# Designing a minibinder for a dehydratase

The target is a dehydratase.

Target sequence: MTSKRQQVIRLTTASALALGGIMSLGTSAHAANVDVPYECRTWVQGNTHPVYDYKRGFDVTVPASVRANKQFQATYDPAPITAFADYNKIVKDVRVAYRIPEGAKVKKVKLTGGSGLGDSALKAEVKGGDIIVSASGPFEGGVEFDLPTLKVTYKAPKATGTLNFGPGGSSYEEPGFYWYRYQPTLDEWGPFECFPDPAKPQTVLASTQVKK

Starting binder: MTTEEIIAELQRLARELEGKIASAERALAERKAAGLEGTRADIDRNNKLQEIVSLNQAILDRTQEQIEAERS

Folding the sequences together gives this model.
Amino acid sequence: MTSKRQQVIRLTTASALALGGIMSLGTSAHAANVDVPYECRTWVQGNTHPVYDYKRGFDVTVPASVRANKQFQATYDPAPITAFADYNKIVKDVRVAYRIPEGAKVKKVKLTGGSGLGDSALKAEVKGGDIIVSASGPFEGGVEFDLPTLKVTYKAPKATGTLNFGPGGSSYEEPGFYWYRYQPTLDEWGPFECFPDPAKPQTVLASTQVKK
Amino acid sequence: MTTEEIIAELQRLARELEGKIASAERALAERKAAGLEGTRADIDRNNKLQEIVSLNQAILDRTQEQIEAERS
């Protein structure tokens, strides 16, 4: 069994939100905050332990349609984060990944905004099939911070049809969400590693129609 | 402390950890049944409860391993 916490409850509730109506939002494929379910693990005293049903939200804006082979912009606005201080008194090296849509090419990346970042080193880099946004921290547990918005200039693929935008990450070793955290009860640092839950349908954060 | 006294103390800790886990799992179930899953605040709360379950389970596992070590 892939997940012990997967009961029928999630399936019916998600359907009631009617987010499948992303294409009904006029000329923008803006889905507001869309939650990504992750499969996560935490490291404690040299062993891994799962964290089930961990979710992060993203507000992704793309054009409703684009012409094949033409450039367009996508904006990825991650929801603010407040780490739970009892178990994450300090977090650092925070990373979030976004999947490059199949056939699209990244022409430019830019980070803007954010809050609570202090002196963090901020970076956006293309690695493999993902764009990874990172913030070095440190971030205090219990205090909200907001990673910067990622703006991407893409070249649309040649193929016409629906172009889906989704979260990055493929494994604990190539995570879609990650931080390194200090757990004060055990006085230890350990990774927290997440990737989109393979037991669930692939999350679509936004969609663009590619037309001739 | 005798081996029996050490085991008794570890068993007491294990029961405390089991209680914390059960409480967090109950809260998660109640929140899911009430539909408290869609807002950012709901998500943050549910994430925290999942972390409580995971970390206390990790400590419980170590406690149980120590009990087994004392018995061998």
């Amino acid at each position: 069994m892939t997940s012990k916490r997967q009961q029928v409850i999630r399936l019916t509730t998600a359907s009631a939100l009617a987010l499948g109506g992303i294409m009904s939002l006029g000329t923008s494929a803006h889905a507001a905050n869309v939650d990504v379910p992750y499969e996560c693990r935490t490291w404690v005293q040299g062993n891994t332990h799962p964290v089930y049903d961990y979710k992060r939200g993203f507000d992704v804006t793309v054009p409703a349609s684009v012409r094949a082979n033409k450039q367009f912009q996508a904006t990825y606005d991650p929801a603010p984060i407040t780490a739970f201080a009892d178990y994450n008194k300090i977090v650092k090296d925070v990373r979030v990944a976004y999947r490059i849509p199949e056939g699209a090419k990244v022409k430019k990346v830019k980070l803007t905004g954010g809050s609570g970042l202090g002196d963090s080193a901020l970076k956006a880099e293309v690695k493999g099939g993902d764009i990874i946004v990172s913030a070095s921290g440190p971030f205090e547990g219990g205090v909200e911070f907001d990673l910067p918005t990622l703006k991407v200039t893409y070249k649309a693929p040649k193929a016409t049809g629906t172009l889906n935008f989704g979260p990055g990450g493929s494994s604990y070793e190539e995570p879609g969400f990650y931080w390194y955290r200090y757990q004060p009860t055990l006085d230890e640092w350990g990774p927290f590693e997440c990737f989109p839950d393979p037991a669930k349908p692939q999350t679509v954060l936004a969609s663009t129609q590619v037309k001739k | 402390m005798t081996t029996e006294e050490i085991i008794a103390e570890l068993q007491r800790l294990a029961r405390e950890l089991e209680g914390k886990i059960a409480s967090a799992e109950r809260a998660l179930a109640e929140r899911k049944a009430a539909g408290l899953e869609g807002t950012r605040a709901d998500i943050d709360r549910n994430n925290k409860l999942q972390e409580i379950v995971s970390l206390n389970q990790a400590i419980l596992d170590r406690t149980q391993e120590q009990i087994e070590a004392e018995r061998s």

All structures and binding effects here are computed predictions, not measurements.

## Along the binder's second helix

Problem: How does Q50N+A58Q+D61N affect the thermodynamic favourability of binding?

Solution: Predicted favourability drops sharply, so the start remains the incumbent, the best design so far. Originally, binder Gln50 rests against target Tyr52 and hydrogen-bonds to its backbone, Ala58 nestles against target Val44 and His49, and Asp61 grazes that histidine. The variant cannot be placed reliably. Glutamine may crowd position 58, but no substitution is isolated.

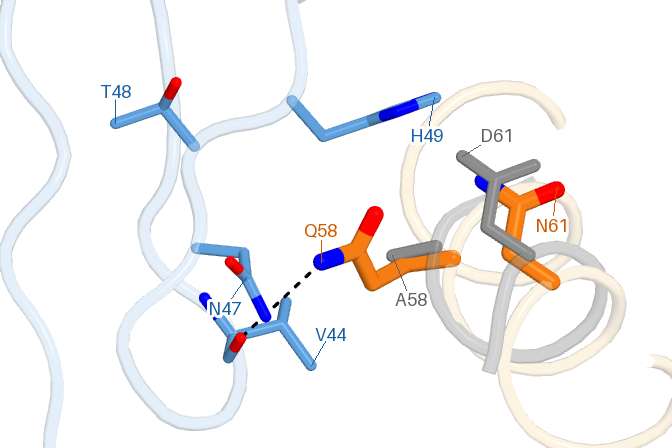
A58Q+D61N, with old side chains gray, new ones orange, and target Val44, Asn47, Thr48 and His49 blue. Each close-up shows one of several predicted models, with close polar atoms joined by dashes; the text goes by what most predictions agree on, which may be fewer bonds.

Problem: Is the G38P+E51D design a poorer binder than the incumbent?

Solution: Yes, it is predicted to be poorer and is dropped. The binder's loop residue Gly38 only brushes target Asp35, while Glu51 lies against target Tyr54 and hydrogen-bonds to target Asn88. No dependable complex emerges. Aspartate may be too short, or proline may strain the loop.

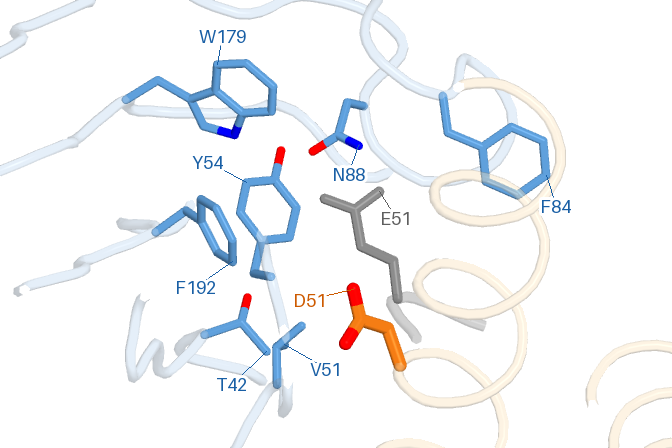
E51D overlaid on the earlier pose, near target Tyr54, Phe84 and Asn88.

Problem: What's K48Q likely to do to binding?

Solution: Likely enhance it greatly, making this the incumbent. Both side chains lean on target Phe84, and neutral glutamine may suit that nonpolar neighbour better than charged lysine. Binder Leu55 also gains contact with target Val44 and Gln183, although binder Gln50 loses its hydrogen bond.

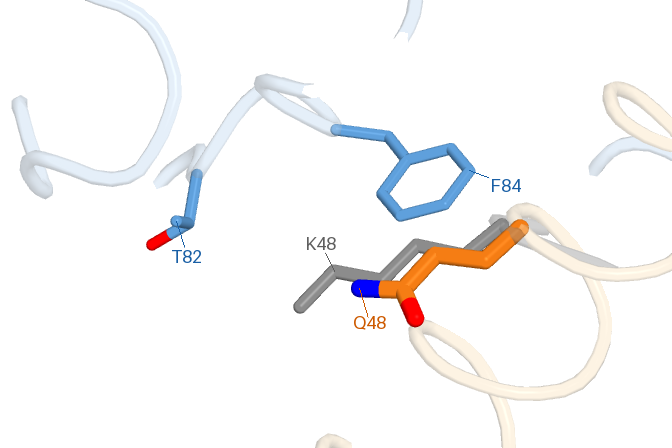
K48Q beside target Thr82 and Phe84.

Problem: Suppose R40K is introduced. What happens to binding?

Solution: Probably little changes, and the incumbent stays. Binder Arg40 skims target Ala79 and Pro80. Lysine keeps the charge, settles against the proline and hydrogen-bonds to its backbone, without predicted benefit.

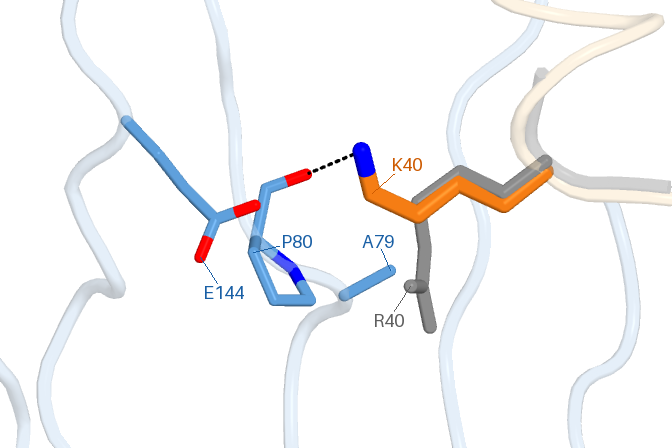
R40K beside target Ala79, Pro80 and Glu144.

Problem: Is binding lower or higher after N47V?

Solution: Much lower, by prediction, so the design is discarded. Binder Asn47 sits against target Tyr54 and hydrogen-bonds to the backbone of target Lys55. Valine's side chain cannot make that bond, which may explain why no convincing complex is found.

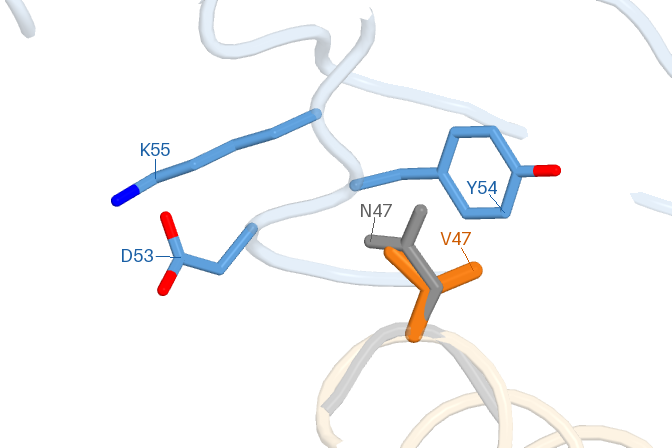
N47V overlaid on the earlier pose, near target Asp53, Tyr54 and Lys55.

## Around target Val44 and His49

Problem: I only have budget for designs that improve binding. Does A58H qualify?

Solution: It doesn't; predicted binding goes down. Histidine keeps alanine's contacts with target Val44 and His49 and adds hydrogen bonds to target Gln45 and His49. However, binder Ile59 leaves target Leu186, suggesting that the extra bulk disturbs neighbouring packing.

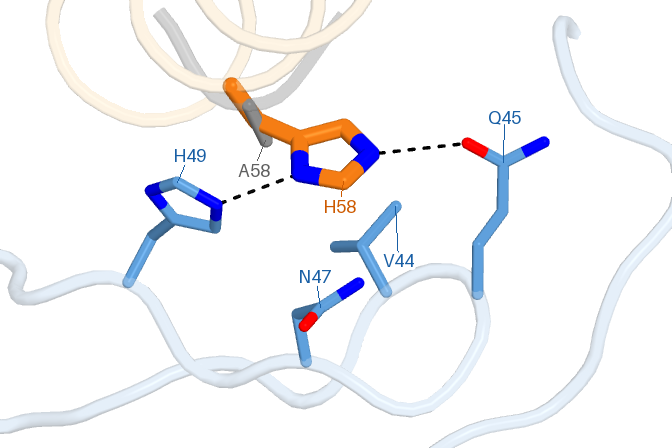
A58H among target Val44, Gln45 and His49.

Problem: How does L55F+Q57M affect the thermodynamic favourability of binding?

Solution: It is predicted to rise, and this design becomes the incumbent. Binder Phe55 keeps leucine's contacts with target Val44, Tyr87 and Gln183 and adds Thr185. Binder Met57 reaches target His49, whereas glutamine had no steady partner, and binder Ser54 gains a hydrogen bond to that histidine's backbone. Fuller nonpolar packing may help, but the substitutions' effects cannot be separated.

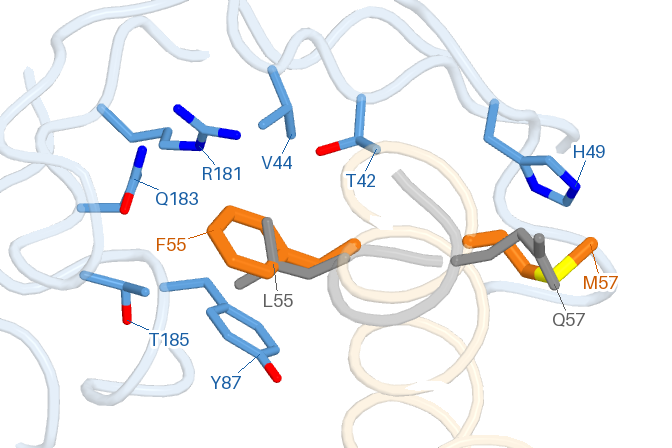
L55F+Q57M with target Val44, His49, Tyr87, Gln183 and Thr185.

Problem: Is the S54L+D61Q design a poorer binder than the incumbent?

Solution: Yes, it is expected to be far poorer and is set aside. Binder Ser54 touches target Val51 and hydrogen-bonds to the target backbone at His49 and Pro50, while binder Asp61 hardly reaches target Asn47. The variant's placement is uncertain. Leucine cannot form serine's side-chain bonds and may be too large here.

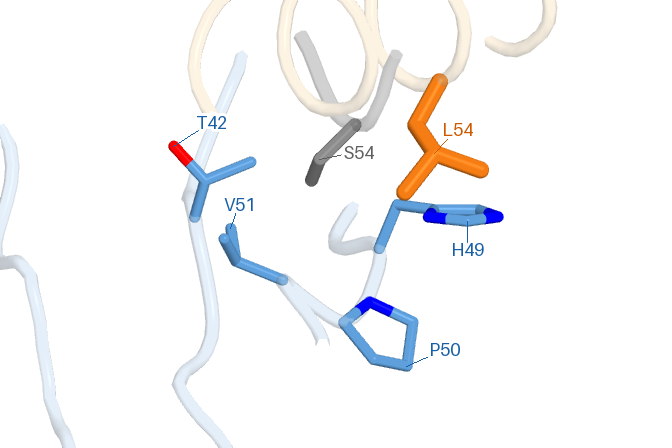
S54L overlaid on the earlier pose, near target His49, Pro50 and Val51.

Problem: What's S54G+I59Y+D61A likely to do to binding?

Solution: Likely enhance it, and all three substitutions carry forward. Binder Tyr59 keeps isoleucine's contact with target Leu186 and adds Val44. Binder Gly54 gives up serine's hydrogen bonds and only grazes the target, and Ala61, like aspartate, just brushes target Asn47.

Elsewhere in the binder, Glu51 trades target Tyr87 for Phe192, Ala58 meets target Thr48, Glu65 hydrogen-bonds to target Asn47, and Phe55 loses target Thr185. A smaller residue at 54 and a larger one at 59 may seat the helix better, though the credit belongs to the set.

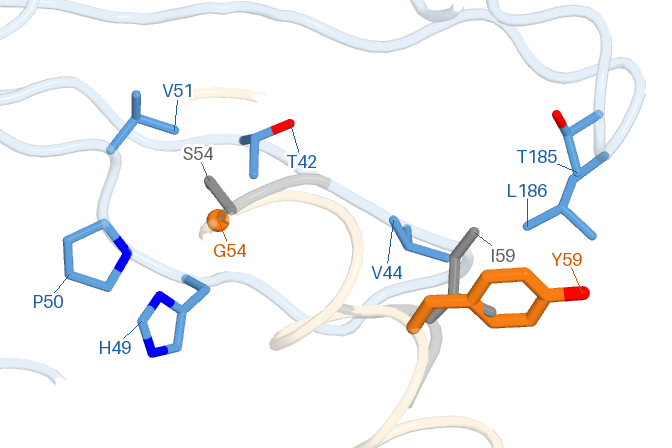
S54G+I59Y, with the old binder overlaid on the new pose, near target Val44, His49, Val51 and Leu186.

Problem: Suppose N56M+M57I+A58L is introduced. What happens to binding?

Solution: It probably weakens greatly, so the incumbent holds. Binder Asn56 hydrogen-bonds to target Tyr87, Met57 covers target His49, and Ala58 fits against target Val44 and Thr48. The variant has no trustworthy placement, perhaps because it sacrifices the bond or overfills position 58.

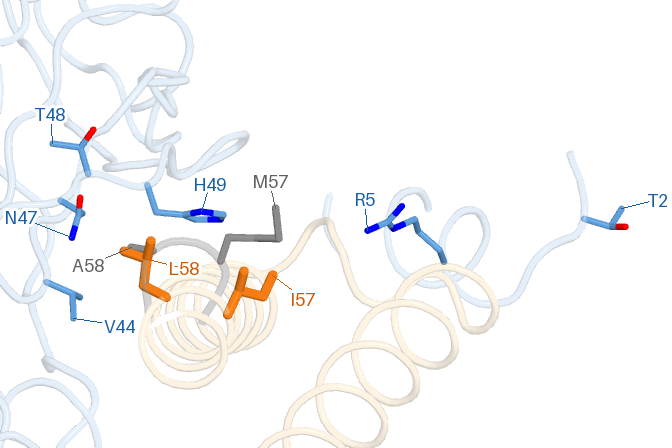
M57I+A58L near target Val44, Thr48 and His49.

## Across both binder helices

Problem: Is binding lower or higher after I43W+Y59W?

Solution: Predicted binding is far lower, and neither substitution is kept. The binder shifts: position 43 leaves target Lys55 for Asn33, Val34 and Asp35, while position 59 keeps target Leu186 but swaps Val44 for Tyr87, Gln183 and Thr185. Despite new contacts, including a salt bridge from binder Lys20 to target Asp86, binder Asn47 loses target Tyr54 and Lys55, and binder Gln48 loses target Phe84. One or both tryptophans may be too bulky for the original fit.

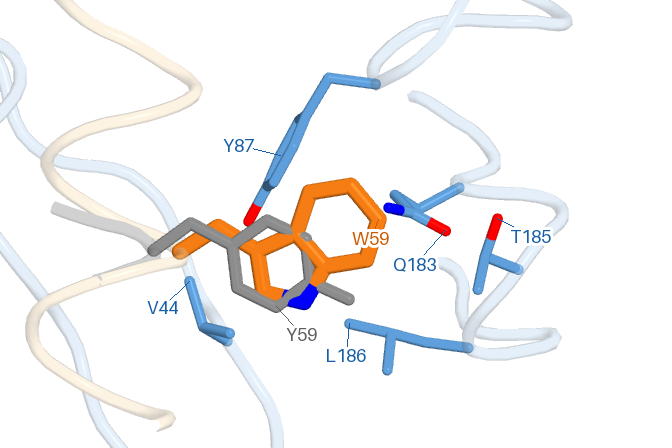
Y59W, with the old binder overlaid on the new pose, near target Val44, Tyr87 and Leu186.

Problem: My budget covers only improved binders. Does I21M+N47T+Q50W qualify?

Solution: It doesn't; computed binding falls steeply. Binder Ile21, in the first helix, has no lasting target contact, but binder Asn47 and Gln50 grip the target strand carrying Tyr52, Tyr54 and Lys55. No reliable complex results, possibly because short, branched threonine or bulky tryptophan disrupts that grip.

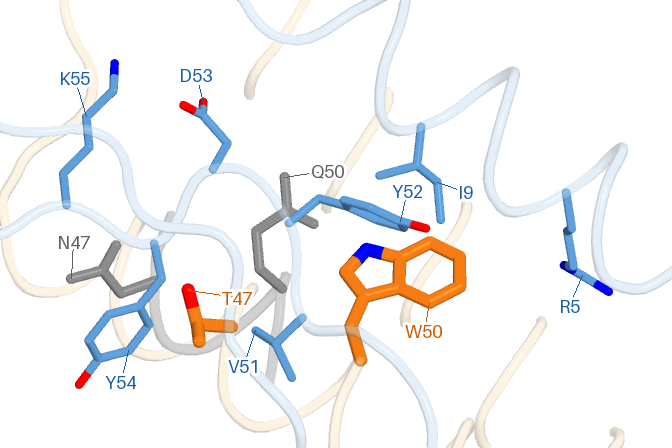
N47T+Q50W overlaid on the earlier pose, near target Tyr52, Tyr54 and Lys55.

Problem: How does V53F affect the thermodynamic favourability of binding?

Solution: Modelled favourability falls sharply, so valine stays. Binder Val53, in the second helix, has no steady target partner, yet the variant cannot be placed with confidence. The contacts do not explain this.

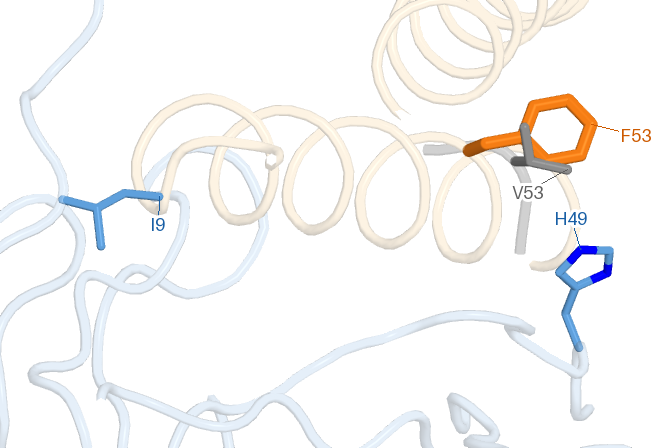
V53F with target Ile9 and His49.

Problem: Is the E25Y design a poorer binder than the incumbent?

Solution: No, it is predicted to be about equivalent, and the incumbent remains. Neither side chain at this first-helix position consistently touches the target. Binder Phe55 regains target Thr185 without evident benefit.

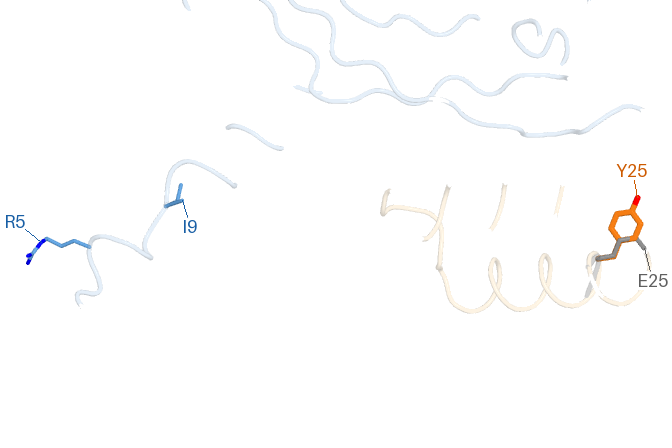
E25Y with target Arg5 and Ile9.

Problem: What's I43M+N47H+M57F likely to do to binding?

Solution: Likely diminish it greatly, so the design is dropped. The binder moves, taking position 43 from target Lys55 to Asn33 and Asp35, and position 57 from target His49 to Tyr52. Binder His47 hydrogen-bonds to target Asp35 and touches target Lys55 and Arg56, but lacks asparagine's bond to the backbone. Binder Gln50, Glu51 and Phe55 lose target Tyr52, Phe192 and Val44, respectively. The new contacts apparently fail to compensate.

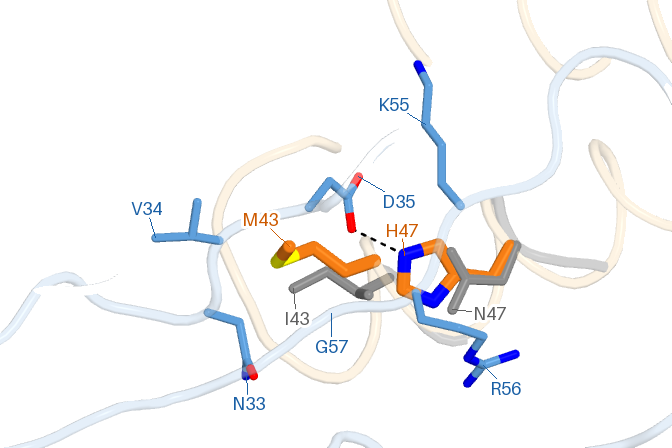
I43M+N47H, with the old binder overlaid on the new pose, near target Asn33, Asp35, Lys55 and Arg56.

## The interface as a whole

The best design carries K48Q+S54G+L55F+Q57M+I59Y+D61A and is predicted to bind far better than the start, with a confidently modelled interface.

Final binder: MTTEEIIAELQRLARELEGKIASAERALAERKAAGLEGTRADIDRNNQLQEIVGFNMAYLARTQEQIEAERS

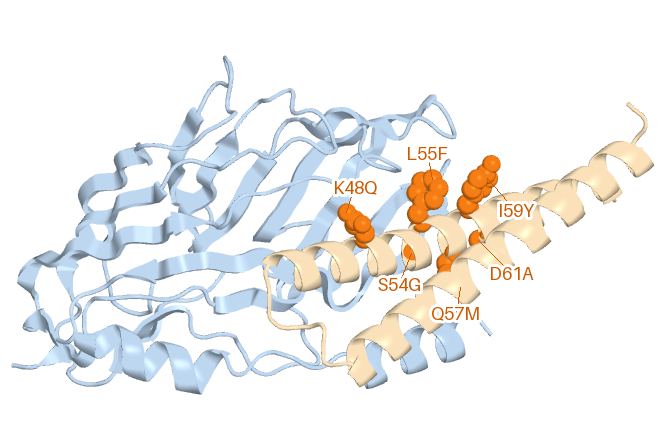
The final complex, with the target pale blue, the binder pale orange and side chains that differ from the start as orange spheres.

The predictions favour an interface carried by the binder's second helix. Its polar side chains include Asn47 bonding to the backbone of target Lys55, Glu51 to target Asn88, and Asn56 to target Tyr87. Against target Phe84, they prefer glutamine to lysine at binder position 48.

They also favour binder Phe55 and Tyr59 on the target patch of Val44, Tyr87 and Leu186, binder Met57 against target His49, and small residues at binder positions 54 and 58, though most of this evidence comes from combined substitutions.

They argue against replacing binder Asn47, enlarging Ala58, putting phenylalanine at 53 or pairing tryptophans at 43 and 59. Extra hydrogen bonds alone do not guarantee better predicted binding.